# Antibody Fv variants against an HMA domain-containing protein from Bacillota

Target sequence: MADLVATSLKVYGMRDAAAAQRAYDALRQIDGVQQISMNVTLRRINVTHTPRRGITQELVAALRSLGFYAQQKG

Starting heavy and light variable domains, each numbered sequentially: VH: QVQLVQSGSELKKPGASVRISCKASGYTFTNYNMNWVRQAPGQGLEWMGWIAIAFREITYAQAFTGRFVFSLDTSVNTAYLQINSLEAGDTAVYYCARNGSRGYFAMDYWGQGTLVTVSS VL: QSALTQPPSASGSPGQSVTISCTGTSSDVGFLNLVSWYQQHPGSAPKLIIYEASKRPSGVPDRFSGSKSGNTASLTVSGLQAEDEADYYCSSYTFNGTYVFGGGTKLTVL

Here is the predicted structure of the unmutated complex.
């Protein structure tokens, strides 16, 4: 089993359960994403994914296309 | 082939501490979260919290933000639960359980449980 | 907060169907589709039987089914068999990045 990469995102504009659901649905469609955890109160999304080059940019772009502001934490 | 093997039962006095181990095998330890779940005799399941191992992040359920400490040793694929200042109400079976890669936040494999009995 | 609400008991005769409810809030059961069900026989660890509200892990018979509407999830056990006598727990991920179990339902097969 290949090792997964962990990416933490800070996400602004995700203010309620409906917004979080949209973010979740968009991220889980990205090739290589395995698990997604969310804490809406802390504005955090944690994603485990394959080590595919460019996947972090795809995660951020998907969130931005929904109207959120997202940046990789740490 | 996935296994979670916990340390044996413990008999303790109030005020003591205990550390329960949960050794994982058959999968890549760091790819999954490890949960701790309590079940007092004759009672239901209580989620105590988890370690998101890939992120080195711990989340405690509100009721468990004091005397309970989660930790890891990734060199031996082992998670630990330490309970400090034991009280009689801590008497319970304690389970470790991992989240599945499918079934997001579903606990697909469980340890056999560790009975901790606290009596004077 | 407190446990999700389940009936404390349920019963049925062999061959019948039983449905167990699990009621929460928009912050847990109503948040995402991340409800699970566990079966626990006396003396044993719980076993996952439903995840993502309605999906069955490999090896779980299709007579176990799950659904969710709004803030209530349901587990249906059809074609009841003696070995289905057990405790059943629902669970859900929450809005605040935590996890919660229901209080449990003791299913008796008459």
């Amino acid at each position: 089993m290949a090792d997964l990469v962990a990416t933490s995102l800070k996400v602004y504009g995700m203010r309620d359960a409906a917004a979080a659901q949209r973010a979740y649905d968009a991220l889980r469609q990205i090739d290589g994403v395995q698990q997604i955890s969310m804490n809406v109160t802390l504005r955090r999304i944690n994603v485990t994914h394959t080590p595919r080059r460019g996947i972090t940019q795809e995660l951020v772009a998907a969130l931005r296309s929904l109207g959120f502001y997202a940046q990789q934490k740490g | 082939q996935v296994q979670l093997v916990q340390s044996g039962s413990e008999l303790k006095k109030p005020g003591a501490s205990v550390r329960i181990s949960c050794k994982a095998s058959g999968y890549t330890f760091t790819n999954y979260n490890m949960n701790w779940v309590r079940q007092a005799p004759g009672q239901g399941l209580e989620w105590m919290g988890w370690i998101a191992i890939a992120f080195r992040e711990i989340t405690y359920a509100q009721a468990f933000t004091g005397r309970f400490v989660f930790s890891l040793d990734t060199s031996v694929n082992t998670a630990y639960l330490q309970i400090n200042s034991l009280e009689a109400g801590d008497t319970a079976v304690y389970y470790c359980a991992r989240n599945g890669s499918r079934g997001y936040f579903a606990m697909d494999y469980w340890g056999q449980g560790t009975l901790v009995t606290v009596s004077s | 907060q407190s446990a999700l609400t389940q009936p404390p008991s349920a019963s049925g005769s062999p061959g019948q169907s039983v449905t167990i409810s699990c009621t929460g809030t928009s912050s847990d059961v109503g948040f995402l589709n991340l409800v699970s069900w566990y079966q626990q026989h006396p003396g044993s660890a719980p076993k996952l039987i439903i995840y993502e509200a309605s999906k069955r892990p490999s090896g779980v018979p299709d007579r176990f089914s799950g659904s969710k509407s709004g803030n209530t999830a349901s587990l249906t056990v059809s074609g009841l068999q003696a070995e289905d006598e057990a405790d059943y727990y629902c669970s859900s991920y929450t809005f605040n990045g935590t996890y919660v179990f229901g209080g449990g339902t003791k299913l008796t097969v008459l």

All structures and outcomes were computed rather than measured, with each effect taken from a comparison of predicted interfaces.

## Heavy S101P + light N96L

Heavy Ser101 in CDR-H3 grazed target Gln34 and Gln35. Light Asn96 in CDR-L3 hydrogen-bonded to target Thr41 and, through its backbone, to Asn39. With both substitutions, binding was expected to decrease relative to the starting design.

Pro101 only brushed Gln34, while Leu96 kept the backbone bond but lost the one to Thr41. Leucine's lack of a polar group may have mattered, though the proline could also have contributed.

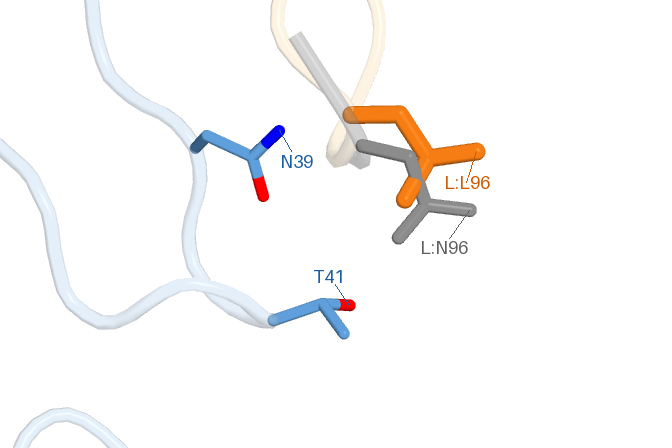
Light N96L beside target Asn39 and Thr41, with the old side chain gray, the new one orange and target residues blue. The close-ups each come from a single predicted structure, whose polar contacts are dashed; a bond that most other predictions lack is treated as absent in the text.

## Light F95Y

Light Phe95 in CDR-L3 lay against target Asp16, Ala17 and Val40 and shared a backbone hydrogen bond with Val40. The variant was predicted to perform like the working design, which remained the starting sequence.

Tyr95 kept all of this except the Asp16 contact. The added hydroxyl found no partner, suggesting it had little to offer here.

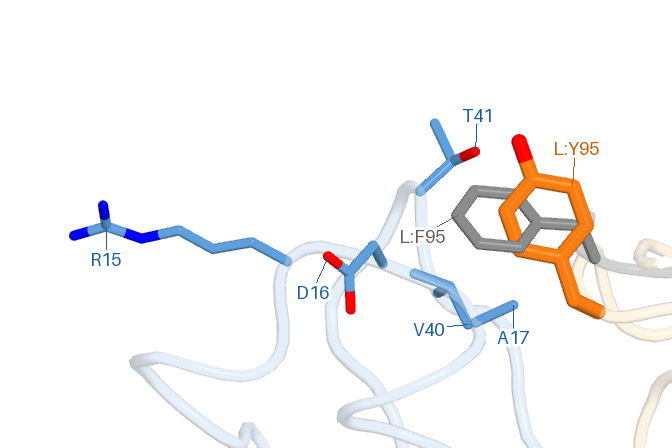
Light F95Y with target Asp16, Ala17 and Val40.

## Heavy E57H + G100A

Heavy Glu57 in CDR-H2 formed a salt bridge with target Arg44 and a hydrogen bond with Asn46. The backbone of heavy Gly100 in CDR-H3 bonded to target Gln35. Together, the substitutions produced a predicted loss in binding.

His57 made no lasting contact, and Ala100 merely grazed Gln35. Removing the negative charge opposite Arg44 was a plausible cause, although it was not tested alone.

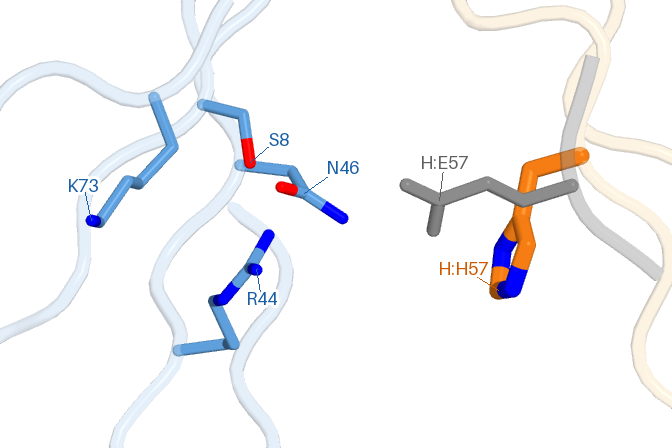
Heavy E57H with target Arg44 and Asn46.

## Light L32V

Light Leu32 in CDR-L1 rested on Gln21 and Tyr24 of a target helix. With valine there, binding was expected to fall below that of the working design.

Val32 touched Ala20 and Gln21 but no longer Tyr24. The shorter side chain probably could not reach the ring, and new backbone bonds elsewhere did not compensate.

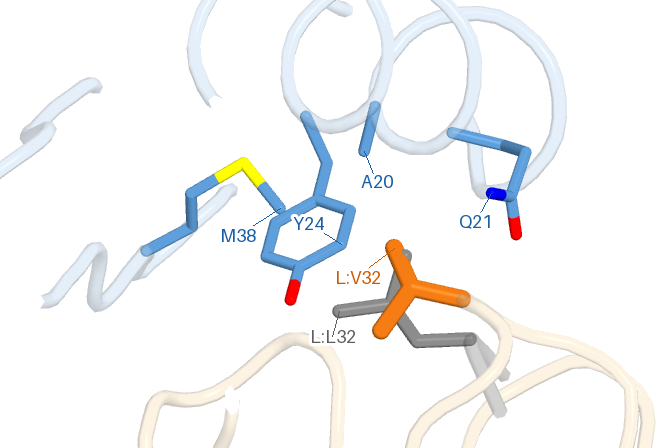
Light L32V with target Ala20, Gln21 and Tyr24.

## Heavy A54Y + G100H

Heavy Ala54 in CDR-H2 lightly touched target Ala6 and Thr48, and heavy Gly100 had its backbone bond to Gln35. The variant underperformed the working design in the prediction.

Tyr54 covered target Leu4, Val5 and Ala6, but His100 lost the Gln35 bond. Heavy Asn31 also lost its bonds to the backbone of target Ala2 and Leu4, and heavy Phe55 left Val47. The added bulk may have displaced these neighbors.

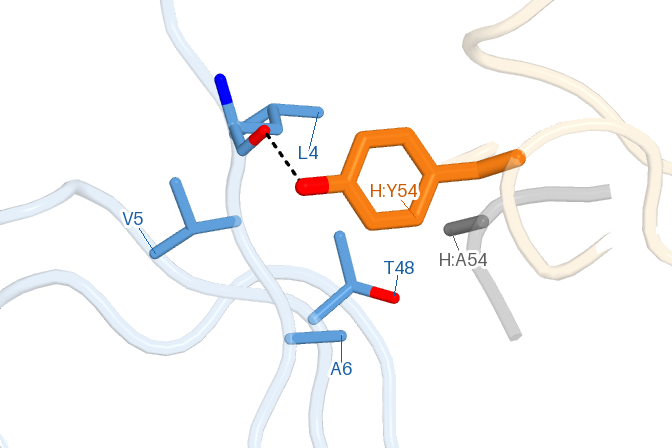
Heavy A54Y with target Leu4, Val5, Ala6 and Thr48.

## Heavy F55L

Heavy Phe55 in CDR-H2 spanned Ala6, Asn46, Val47 and Thr48 on the target's sheet. Leucine in its place produced a predicted loss in binding.

Leu55 reached only Ala6 and Asn46, and heavy Glu57 lost its bond to Asn46. A broad, flat ring seemed to cover this surface better than a smaller, branched side chain.

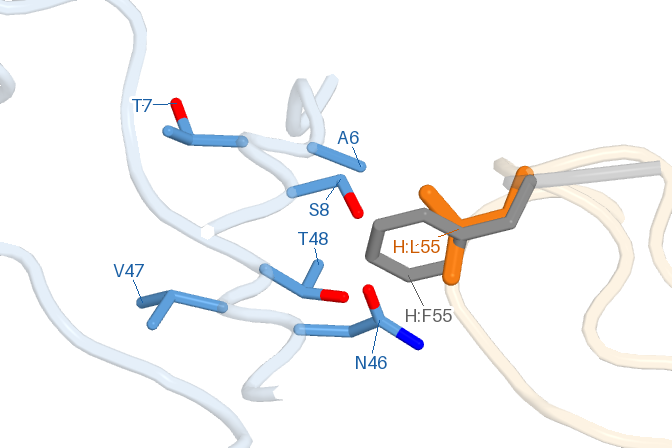
Heavy F55L with target Ala6, Asn46, Val47 and Thr48.

## Light G97N

Light Gly97 in CDR-L3 made only glancing contact with target Met38 and Asn39. With asparagine there, binding was expected to increase, and the variant became the working design.

Asn97 rested against Asn39 and formed a backbone-to-backbone hydrogen bond with Met38. Light Asn96 gained a bond to the Thr41 backbone, and heavy Phe105 extended onto Gln35 and Ile36. Replacing the flexible glycine probably steadied the loop along the target strand.

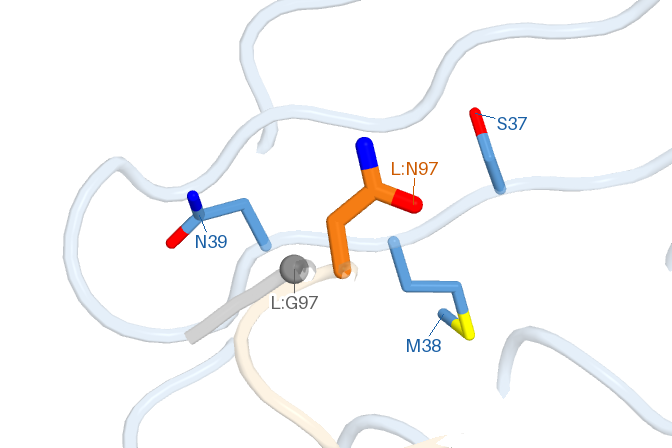
Light G97N with target Met38 and Asn39.

## Heavy F55R + light F31M

Heavy Phe55 covered the target's sheet, while light Phe31 in CDR-L1 lay on the helical residues Ala17 and Ala20. The variant was predicted to underperform the working design by a wide margin.

Arg55 touched Ala6 and Asn46 and hydrogen-bonded to Ser37 and Thr48, but left Val47. Met31 had no stable contact, and heavy Glu57 again lost Asn46. As with leucine, losing the ring at 55 probably hurt, though the share due to Met31 was unresolved.

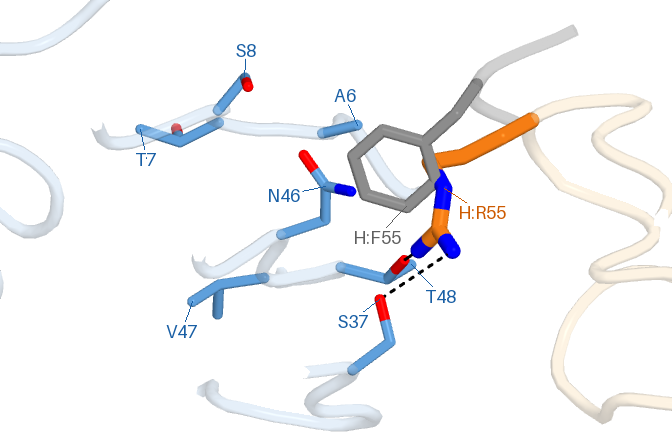
Heavy F55R with target Ala6, Ser37, Asn46 and Thr48.

## Light N96Y

Light Asn96 was hydrogen-bonded to target Asn39 and to both the side chain and backbone of Thr41. Tyrosine produced a large predicted loss in binding.

Tyr96 only skimmed those residues, and the flanking backbone bonds, light Phe95 to Val40 and light Asn97 to Met38, disappeared too. The ring was probably too bulky for the loop to sit close to the target.

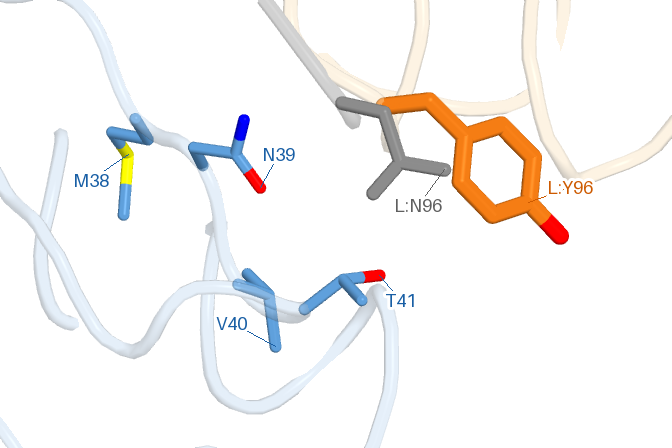
Light N96Y with target Met38, Asn39, Val40 and Thr41.

## Light Y93Q

Light Tyr93 in CDR-L3 hydrogen-bonded to the backbone of target Met38. With glutamine there, binding was expected to decrease.

Gln93 brushed Ser37 and Met38 without forming that bond. Although polar, glutamine apparently lacked the reach and rigidity with which tyrosine placed its hydroxyl.

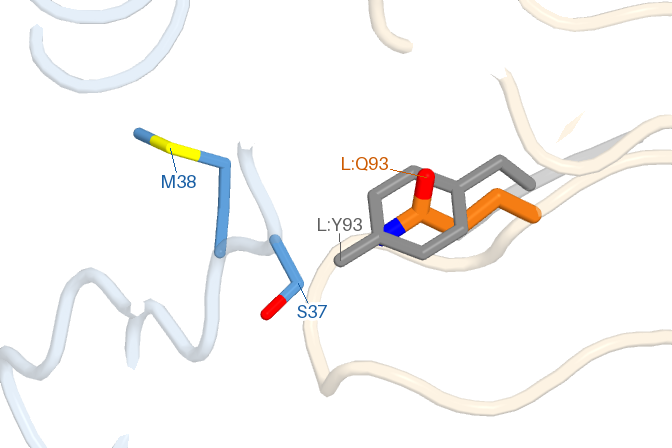
Light Y93Q with target Ser37 and Met38.

## Light E52K + N96D

Light Glu52 in CDR-L2 formed a salt bridge with target Arg28, and light Asn96 bonded to Asn39 and Thr41. The modelled variant underperformed the working design.

Asp96, similar in shape to asparagine, preserved those hydrogen bonds. Lys52 lost the salt bridge, and heavy Arg102 now lay near Arg28. Excess positive charge there was the likelier explanation, though a cost from Asp96 could not be excluded.

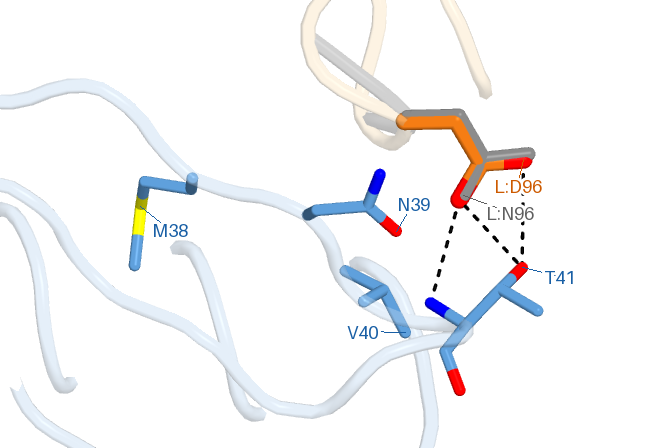
Light N96D with target Asn39 and Thr41.

## Heavy N31F + light L32Y

Heavy Asn31 in CDR-H1 rested against target Leu4, and light Leu32 against Gln21 and Tyr24. The pair produced a large predicted loss in binding.

Heavy Phe31 still touched Leu4 but added no partner. Light Tyr32 shifted to Ala20 and Met38, leaving both of leucine's contacts. Poor fit at light 32 would agree with the valine result, but neither substitution was isolated.

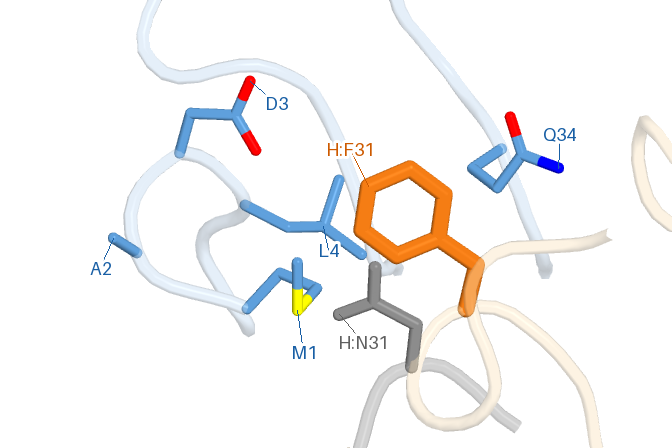
Heavy N31F with target Ala2 and Leu4.

## Heavy A54T + light F31G

Heavy Ala54 grazed target Ala6 and Thr48, and light Phe31 lay on Ala17 and Ala20. With both replaced, binding was expected to drop sharply.

Thr54 pressed against Val5, Ala6 and Thr48, while heavy Phe55 lost Thr48. Gly31 only brushed Gln21, and heavy Phe105 moved from Gln35 and Ser37 to Tyr24. Crowding beside Phe55, a looser CDR-L1, or both may have been responsible.

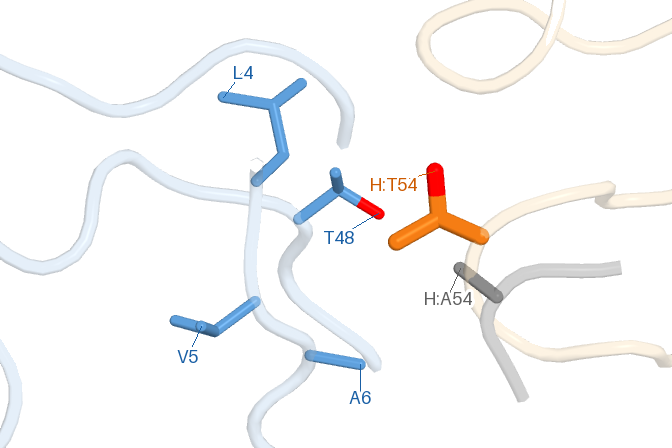
Heavy A54T with target Val5, Ala6 and Thr48.

## Heavy F105H + light L32F

Heavy Phe105 in CDR-H3 lay along target Gln35, Ile36 and Ser37, and light Leu32 touched Gln21 and Tyr24. The variant was predicted to underperform the working design.

His105 traded that packing for a hydrogen bond to the Ile36 backbone. Phe32 contacted Ala20, Gln21 and Met38 but, like valine and tyrosine, missed Tyr24. This recurring loss pointed to light 32 without clearing His105.

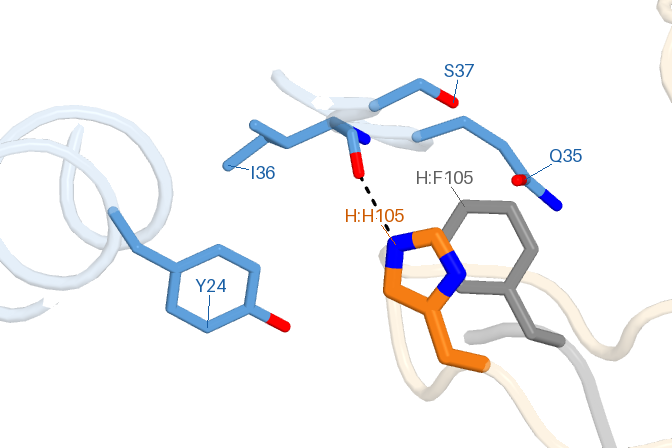
Heavy F105H with target Gln35, Ile36 and Ser37.

## Light L32H + Y93F

Light Leu32 sat against the target helix, and light Tyr93 bonded to the Met38 backbone. The substitutions produced a large predicted loss in binding.

The complex could not be modelled reliably, so no new contacts could be assigned. Phenylalanine lacks the hydroxyl that probably made the Met38 bond, and histidine may have fitted the helix poorly, but both explanations were tentative.

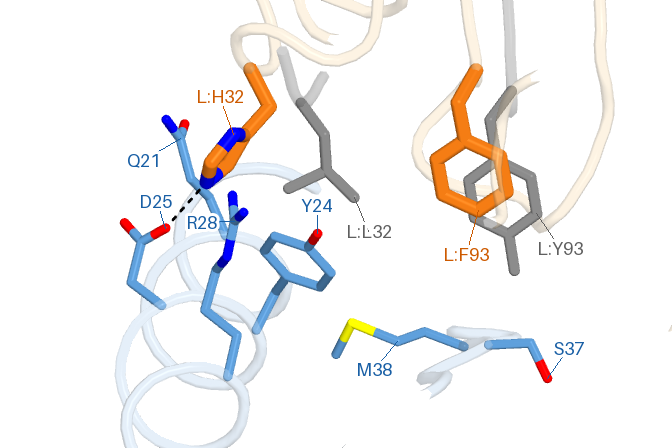
Light L32H + Y93F with target Gln21, Tyr24, Ser37 and Met38.

## Heavy A52Q + F105N

Heavy Ala52 in CDR-H2 had no lasting target contact, and heavy Phe105 covered Gln35, Ile36 and Ser37. With both substitutions, binding was expected to increase, and they were carried into the working design.

Gln52 reached Ser37 with a hydrogen bond, while Asn105 only grazed Tyr24 and Gln35. Heavy Asn31, Gly100 and Arg102 gained bonds involving backbone atoms at target Leu4, Gln35 and Val33, respectively. This partly polar strand may have suited amides better than a phenyl ring, though the gain could be credited only to the pair.

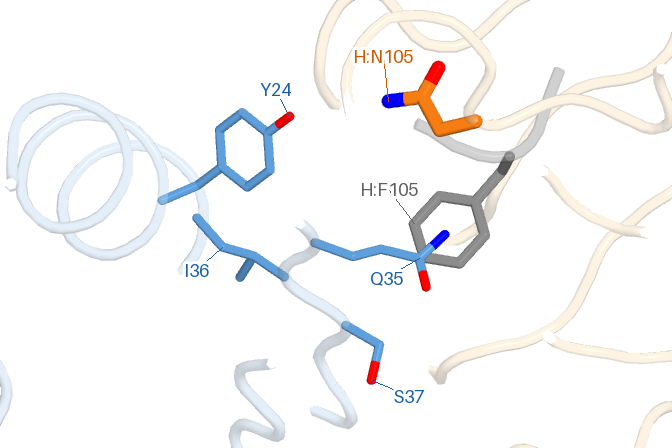
Heavy F105N with target Tyr24, Gln35, Ile36 and Ser37.

## Light F31L

Light Phe31 now touched target Ala17, Ala20 and Gln21. The leucine variant was predicted to perform like the working design and was not kept.

Leu31 made no steady contact, and CDR-L3 lost contacts with Ser37 and Asn39. However, heavy Trp50 reached Ser37, heavy Gln52 bonded to Asn46, and light Leu34 met Tyr24. These gains may have offset the losses, so the ring did not appear indispensable.

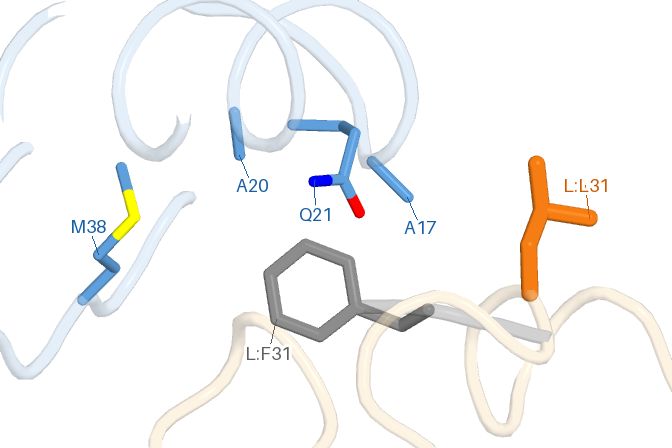
Light F31L with target Ala17, Ala20 and Gln21.

## Heavy R102K + light F95T

Heavy Arg102 in CDR-H3 touched target Gln34 and bonded to the backbone of Arg28 and Val33, close to Arg28's like charge. Light Phe95 contacted Ala17 and Val40, with a backbone bond to Val40. The pair produced a predicted gain in binding and was kept.

Lys102 retained only the Gln34 contact, while Thr95 preserved the contacts of phenylalanine. Less repulsion from Arg28 may have helped, but several hydrogen bonds disappeared, so the contacts did not fully explain the gain.

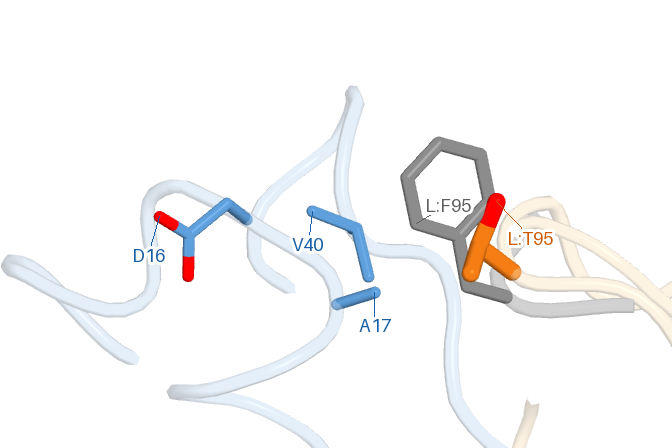
Light F95T with target Ala17 and Val40.

## The final design

The best design combined heavy A52Q + R102K + F105N with light F95T + G97N. Its interface was confidently modelled, and it was predicted to bind far better than the starting design.

Final sequences: VH: QVQLVQSGSELKKPGASVRISCKASGYTFTNYNMNWVRQAPGQGLEWMGWIQIAFREITYAQAFTGRFVFSLDTSVNTAYLQINSLEAGDTAVYYCARNGSKGYNAMDYWGQGTLVTVSS VL: QSALTQPPSASGSPGQSVTISCTGTSSDVGFLNLVSWYQQHPGSAPKLIIYEASKRPSGVPDRFSGSKSGNTASLTVSGLQAEDEADYYCSSYTTNNTYVFGGGTKLTVL

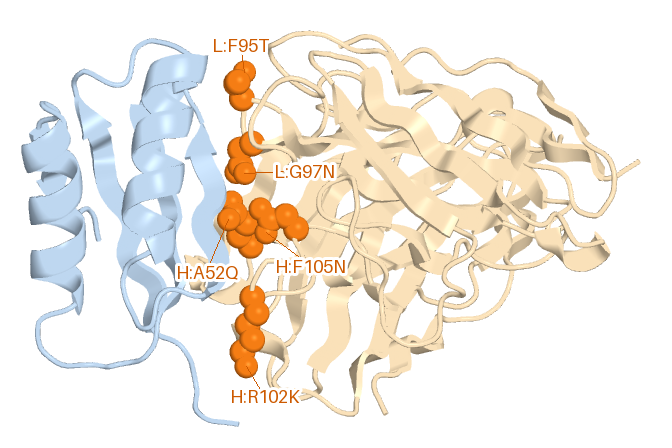
The final complex, with the target pale blue, the binder pale orange and side chains that differ from the start as orange spheres.

## What the predictions favored

The predictions favored a CDR-L3 fitted closely to target Met38 through Thr41. This meant tyrosine at light 93 for the Met38 backbone, a small polar residue at 96 for Thr41, and asparagine over glycine at 97. Light 95 kept its backbone bond to Val40 as phenylalanine, tyrosine or threonine.

On the target's sheet, they favored an aromatic ring at heavy 55 over Ala6 and Asn46 through Thr48, with glutamate at heavy 57 facing Arg44. Amides at heavy 52 and 105, introduced together, bonded to Ser37 and Gln35 in the final model, and heavy Asn31 held the backbone of Ala2 and Leu4. On the helix, leucine at light 32 best matched Gln21 and Tyr24, while light 31 accepted phenylalanine or leucine.

The clearest changes to avoid were a bulky ring at light 96, shortening light Leu32, and losing the ring at heavy 55 or the tyrosine at light 93. Paired substitutions also argued, less firmly, against enlarging heavy Ala54 or Gly100, putting rings at light 32, and adding positive charge near target Arg28.